# Mutations in a minibinder against a hydrogenase maturation protease

The target is a hydrogenase maturation protease from Desulfobulbaceae.

Target sequence: MLARIICIGNPFIAADAAGPMVYGILAGCPLPASVNLVDGGLAGLRLLPLFEGCNQVIVVDAVEGFRADPGVIILDPATMPSAPVDYGHQAGLAYLLQAIPHILDPPVPEVVVVGIEGPATVPVCRQAARLCLDLVGSENGCPCRPESVSAG

Starting binder sequence: MSQRERLEEAVEFSRRAIYKAVSKIEEITGVNLEGKREEGERILDKAFREGTLPAQFEVIAYAVEIKQMLKEAEERAAQ

Modelled complex:
């Protein structure tokens, strides 16, 4: 049973660096063999093969419009506003994730989004990284001290 | 693996999924769908050669269309 954590974003653009920062934190953690961490780059067709061969996918990305204040939120892809054409922004990722159950042959992985609203500060990205580990059932190698985490 | 190689893998993955579905629809319905393969090949080639997000999303949209056609064919055959 394989879980995949896919971090999305461009590390050279501050507003789009949350996923890359979480990737860096998780890459420094001992991860179980059942957890595969992936730098997904920008959202697009390149992500599609990553949804095969696993039971669970956590997508980490910067989000906007889900929290009044900065923080971490868990989102169901099915509820996210989407558009079929996008230039690497939130709506395009949502469209791709909503297409996955239609394109893939069963079994289709369970997919959630760990969203980072607002500035991708180290404390917030550590919270997101910890949430990813909790979601995949890992109790080893937590990279950050406990702080409040919004269950969204 | 380079970004070009990752795109190539995704295009090949999509081609296999689309063509498998088209062939299944032909088996169920008896209708020749070579036109759907030709349209799919143009969309896939465009995504690979251009590499732009809009072209990539055209592939995703087409795959969804074909899979919906397959679902409909399977539902009719199951009656």

All structures here are computer models, and every effect on binding is predicted from them rather than measured.

(1) The binder mutations F57H/V59I make the modelled interaction much weaker than that of the starting design, which remains the reference. In the binder's third helix, Phe57 lies against target Gly92 and Tyr95, whereas His57 keeps only Gly92. Ile59 meets target Leu45 as valine does. The first helix also loosens, as binder Gln3 loses a backbone hydrogen bond with target Arg46 and binder Leu7 loses its contact with that residue.

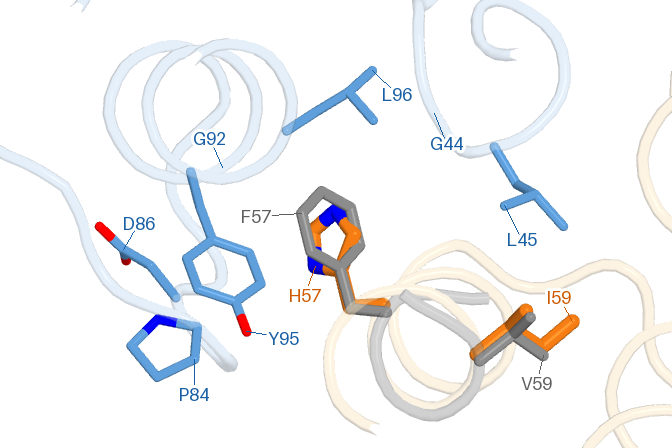
F57H/V59I near target Leu45, Gly92 and Tyr95, with old side chains in gray, new ones in orange and target residues in blue. Each close-up shows one of several predicted models, with close polar atoms joined by dashes; the description keeps to bonds found in a majority of the models.

(2) F57W/K67D ranks lower than the reference. The larger Trp57 reaches target Gly44, Tyr87 and Leu96 and keeps Gly92, but leaves Tyr95. Farther along the third helix, Asp67 hydrogen-bonds to target His102 while giving up lysine's contact with Ile103 and its salt bridge to Asp105. Replacing a favorable charge pair with an acid may outweigh the added aromatic surface.

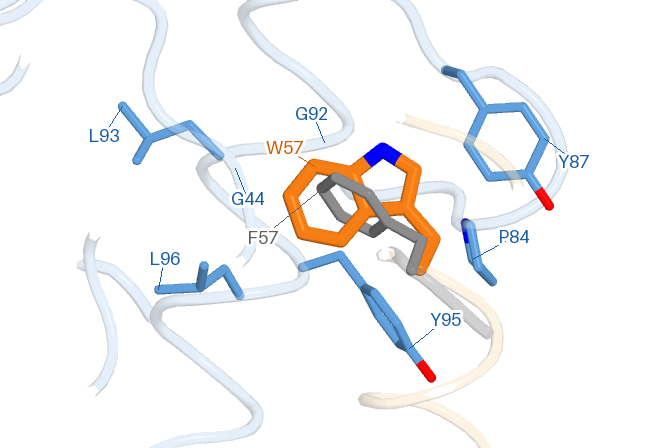
F57W with target Gly44, Tyr87, Gly92, Tyr95 and Leu96.

(3) With I25T/F57N the modelled interface improves, and this mutant becomes the reference. Position 25, in the first helix, has no stable target contact before or after. Asn57 retains target Tyr95 and drops Gly92, while binder Val64 gains target His102. A small amide may suit the exposed backbone of the neighboring target loop, although an indirect effect of Thr25 cannot be excluded.

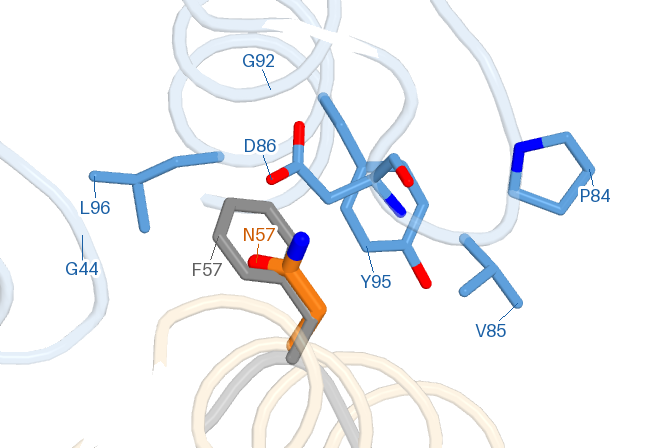
F57N with target Pro84, Val85, Asp86, Gly92 and Tyr95.

(4) E9K/N57S is predicted to impair binding. Position 9, in the first helix, only grazes target Pro49 with either charge. Ser57 merely brushes target Pro84 and Tyr95, suggesting that it is too short to maintain asparagine's contact with the tyrosine.

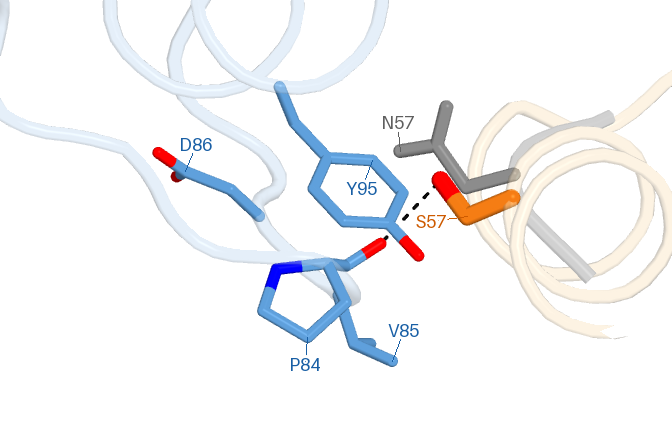
N57S with target Pro84, Val85, Asp86 and Tyr95.

(5) The modelled interaction gets weaker with G51V/V64E. Loop position 51 stays at the fringe of target Arg46. In the third helix, Glu64 keeps valine's contacts with target Ala99 and Ile103 but loses His102, and a carboxylate is probably a poor match for this largely nonpolar patch. The hydrogen bond from binder Arg6 to the backbone of target Asp39 also disappears.

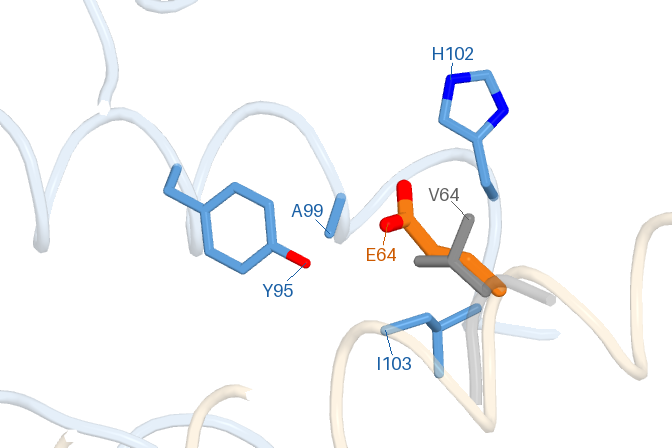
V64E with target Ala99, His102 and Ile103.

(6) Q3P/F13M is expected to be a weaker binder than the reference. Near the start of the first helix, Pro3 cannot supply glutamine's hydrogen bond to target Arg46. Met13 covers the same target residues as phenylalanine: Leu48, Pro49 and Glu52. Binder Arg6 and Ala17 gain contacts with target Leu50 and Ile103, respectively, but binder Val64 and Lys67 both lose Ile103. Binder Glu9 also approaches target Glu52, which may add repulsion.

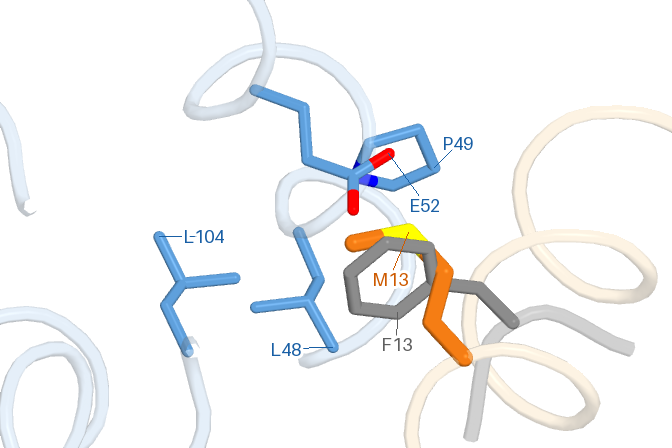
F13M with target Leu48, Pro49, Glu52 and Leu104.

(7) For L7F/K67R, the modelled interface deteriorates. Phe7, like leucine, scarcely reaches target Arg46, and Arg67 preserves both the contact with target Ile103 and the salt bridge to Asp105. The hydrogen bond to the target Asp39 backbone passes from binder Arg6 to Gln3. These modest changes do not explain the result.

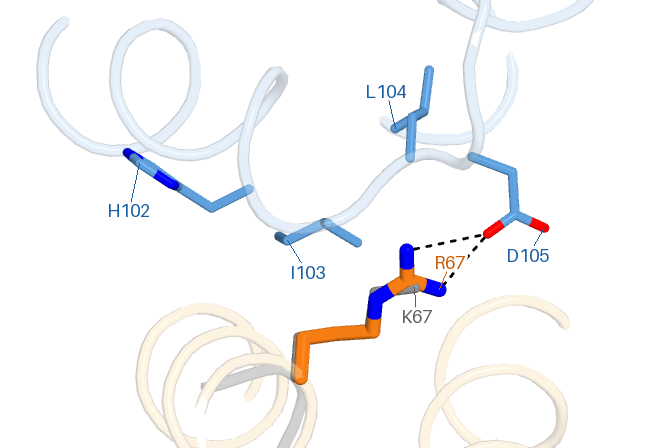
K67R with target His102, Ile103 and Asp105.

(8) R6K/E9R ranks far lower than the reference. In the first helix, Lys6 still rests against target Arg46 but lacks arginine's hydrogen bond to the Asp39 backbone. Arg9 remains peripheral to target Pro49. The pair adds net positive charge near target Arg46, a possible cost that the direct contacts do not establish.

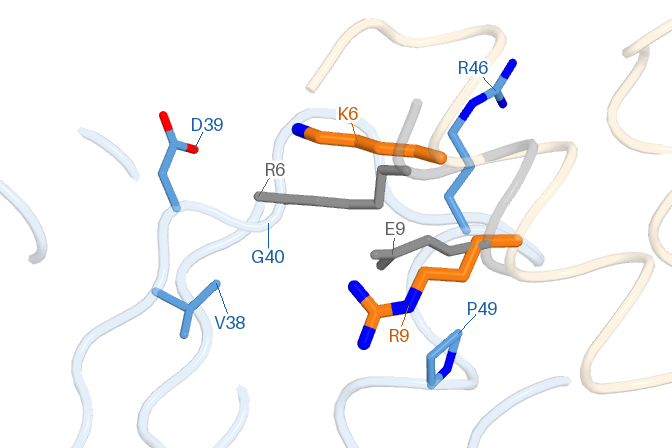
R6K/E9R with target Asp39, Arg46 and Pro49.

(9) L7I/L53F is predicted to impair binding severely. Ile7 loses leucine's marginal contact with target Arg46. At the start of the third helix, Phe53 turns a glancing approach into firm contact with target Gly44, Asp86 and Tyr87. However, binder Ala10 loses target Pro49, and binder Arg6 sits close to the like charge of target Arg46. Accommodating the ring may shift the first helix unfavorably.

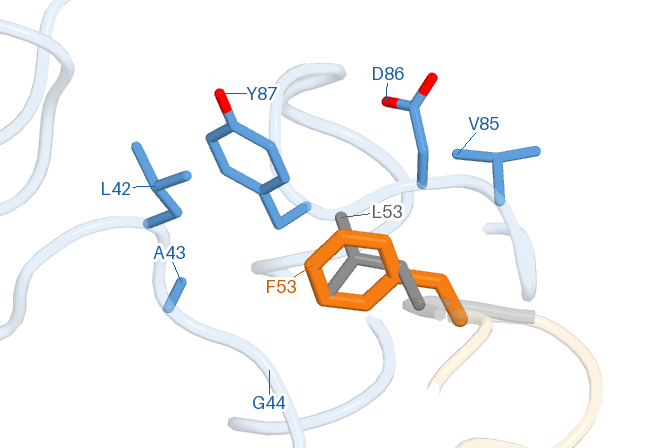
L53F with target Gly44, Asp86 and Tyr87.

(10) N57T/K67P makes the modelled interaction much weaker. Thr57 contacts target Val85 in place of Tyr95. Pro67 touches target His102 but loses Ile103 and the salt bridge to Asp105. Proline also lacks the backbone NH needed for helical hydrogen bonding, so it may distort the third helix. A new contact between binder Phe13 and target Leu104 does not compensate.

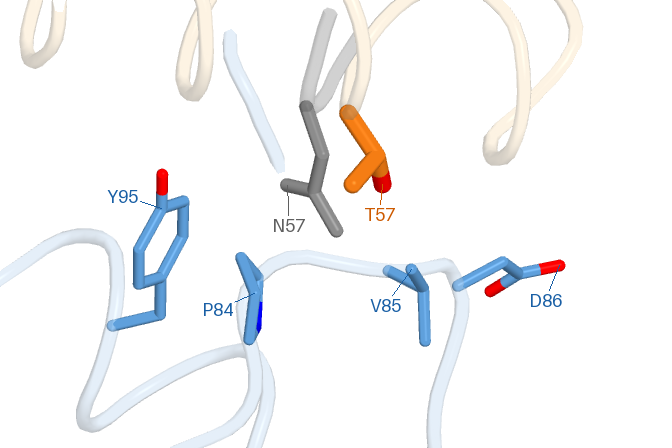
N57T with target Pro84, Val85 and Tyr95.

(11) The modelled interface deteriorates sharply with F13K/V64Y. Lys13 forms a salt bridge with target Glu52 and keeps Pro49, but gives up Leu48. Tyr64 retains target His102 while losing Ala99 and Ile103. Hydrogen bonds to target Arg46 appear from binder Gly51 and Gln56, so the mutant seems to exchange nonpolar contact for polar interactions that are worth less here.

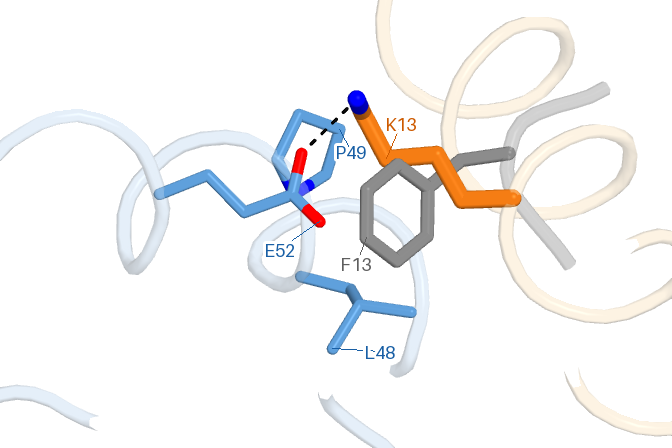
F13K with target Leu48, Pro49 and Glu52.

(12) N57Q/I60F is expected to be a much weaker binder. The longer Gln57 hydrogen-bonds to the backbone of target Asp86 and leaves Tyr95. In the middle of the third helix, Phe60 keeps target Leu45 and Leu96 and adds Gly44 and Ile103, but it too leaves Tyr95. Binder Phe13 gains target Leu104. Losing the tyrosine from both positions is a plausible cause, as is crowding by the new ring.

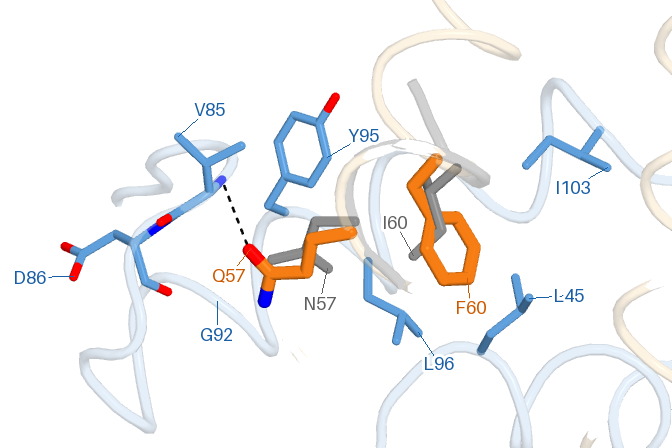
I60F/N57Q with target Leu45, Asp86, Tyr95, Leu96 and Ile103.

(13) R6K/E41D ranks below the reference. Lys6 again keeps target Arg46 without bonding to the Asp39 backbone, and binder Phe13 gains target Leu104. Position 41, in the second helix, makes no lasting target contact as either acid. The decline is smaller than in mutant 8, which shares R6K, suggesting that E9R is the less tolerated partner mutation.

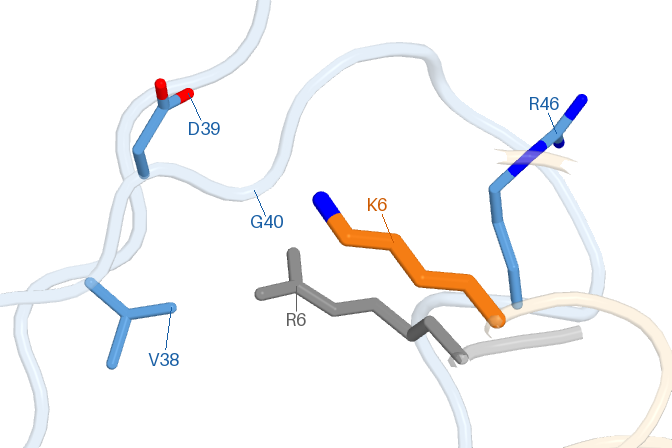
R6K with target Asp39, Gly40 and Arg46.

(14) With A10E/V64G, the mutant ranks far lower, and its position on the target cannot be modelled reliably. In the reference, binder Ala10 fits against target Leu45, Arg46 and Pro49, and binder Val64 meets target Ala99, His102 and Ile103. Glutamate probably crowds the first site, while glycine removes the side chain from the second and may destabilize the helix.

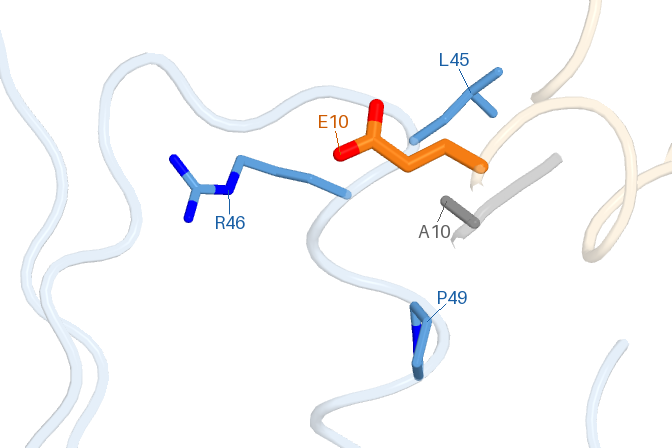
A10E with target Leu45, Arg46 and Pro49.

(15) The modelled interaction gets stronger with R6M/A17L, which is carried forward as the reference. Met6 lies along target Arg46 without a positive charge of its own. Like Lys6, it lacks the hydrogen bond to target Asp39, so that bond appears dispensable. Farther along the first helix, Leu17 reaches target Ile103, with which alanine has no stable contact, and binder Phe13 adds target Leu104. Reduced repulsion and wider nonpolar contact may both contribute.

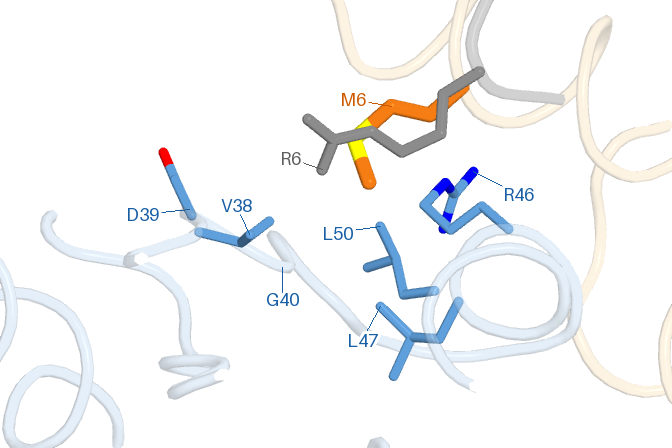
R6M with target Asp39, Arg46, Leu47 and Leu50.

(16) L17Y/L53S/V64T is predicted to impair binding greatly. Tyr17 keeps target Ile103, extends to Leu104 and Asp105, and hydrogen-bonds to Glu52. Ser53 loses leucine's faint contacts with target Leu42 and Gly44. Thr64 only skims target Ala99 and Ile103, whereas valine sits firmly against His102 and Ile103. The looser third helix may cancel any gain from the tyrosine.

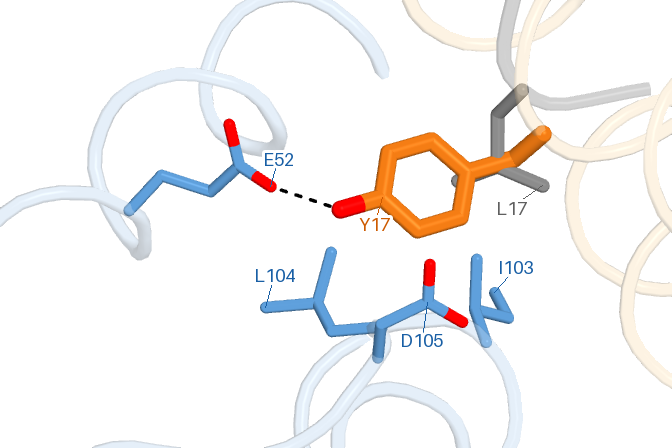
L17Y with target Glu52, Ile103, Leu104 and Asp105.

(17) A10V/L17I/L53Y gives a far weaker modelled interaction. Val10 retains target Leu45 and Arg46 but loses Pro49, and binder Gln3 no longer hydrogen-bonds to Arg46. Ile17 keeps target Ile103, while Tyr53 contacts target Gly44 and hydrogen-bonds to the Leu42 backbone. Extra bulk at position 10 or 53 may displace the first helix, since the same Pro49 contact is lost in mutant 9, which carries Phe53.

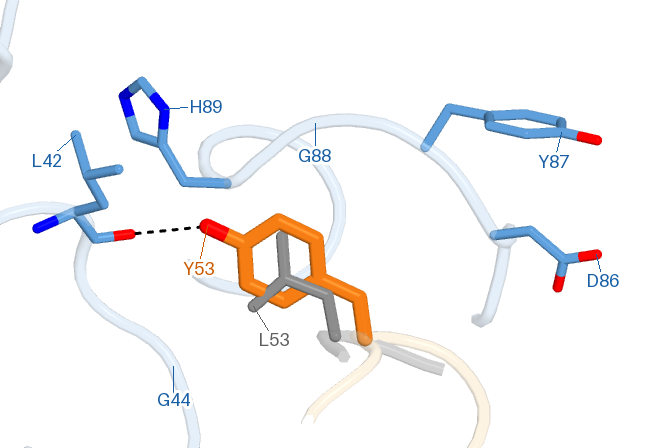
L53Y with target Leu42, Gly44, Asp86 and Tyr87.

(18) M1P/L53M/A63L is predicted to improve binding and replaces the reference. The N-terminal residue has no stable target contact in either form. Met53 settles against target Gly44, which leucine only brushes, and its flexible chain may fit this loop more easily than a ring. In the third helix, Leu63 presents a larger nonpolar side chain than alanine to target Ile103, while binder Leu17 loses its contact there. The individual contributions are not resolved.

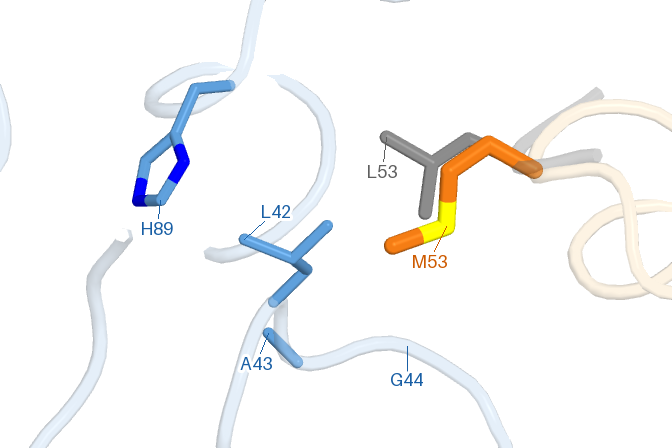
L53M with target Leu42, Ala43, Gly44 and His89.

Mutant 18 is the best design overall. It carries M1P/R6M/A17L/I25T/L53M/F57N/A63L, ranks far higher than the starting design, and has a confidently modelled interface.

Final binder sequence: PSQREMLEEAVEFSRRLIYKAVSKTEEITGVNLEGKREEGERILDKAFREGTMPAQNEVIAYLVEIKQMLKEAEERAAQ

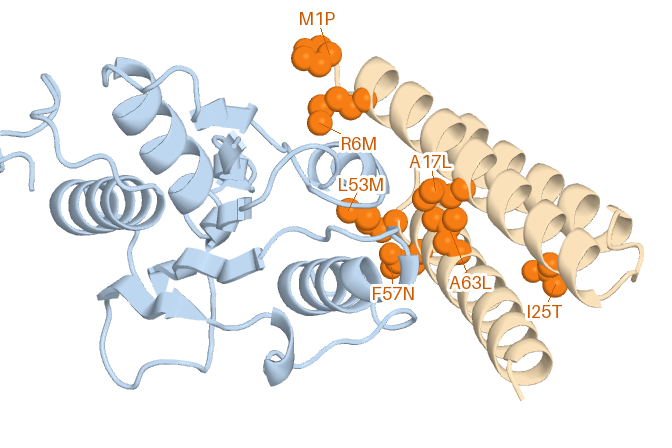
The final complex, with the target in pale blue, the binder in pale orange and side chains that differ from the start as orange spheres.

The predictions favor a mostly nonpolar interface carried by the binder's first and third helices. In the first, they favor uncharged Met6 along target Arg46, small Ala10 against Leu45, Arg46 and Pro49, and aromatic Phe13 across Leu48, Pro49, Glu52 and Leu104. In the third, they favor flexible Met53 at target Gly44 and aliphatic side chains beyond it: Val59 at target Leu45, Ile60 at Leu45, Tyr95 and Leu96, and Leu63 and Val64 at Ile103.

Polar residues border this core. Binder Gln56 hydrogen-bonds to the backbone of target Leu45. Binder Asn57 touches target Tyr95 and, in the final model, hydrogen-bonds to the Pro84 backbone. Binder Lys20 and Lys67 both form salt bridges with target Asp105.

The predictions disfavor lysine at binder position 6, a positive charge at 9, larger residues at 10, aromatic rings at 53 or 60, polar, bulky or absent side chains at 64, and an acid or proline at 67. Each of these appears only alongside other mutations, so the preferences are inferences. Across the series, new hydrogen bonds or salt bridges do not rescue the predicted binding of mutants that give up established nonpolar contacts.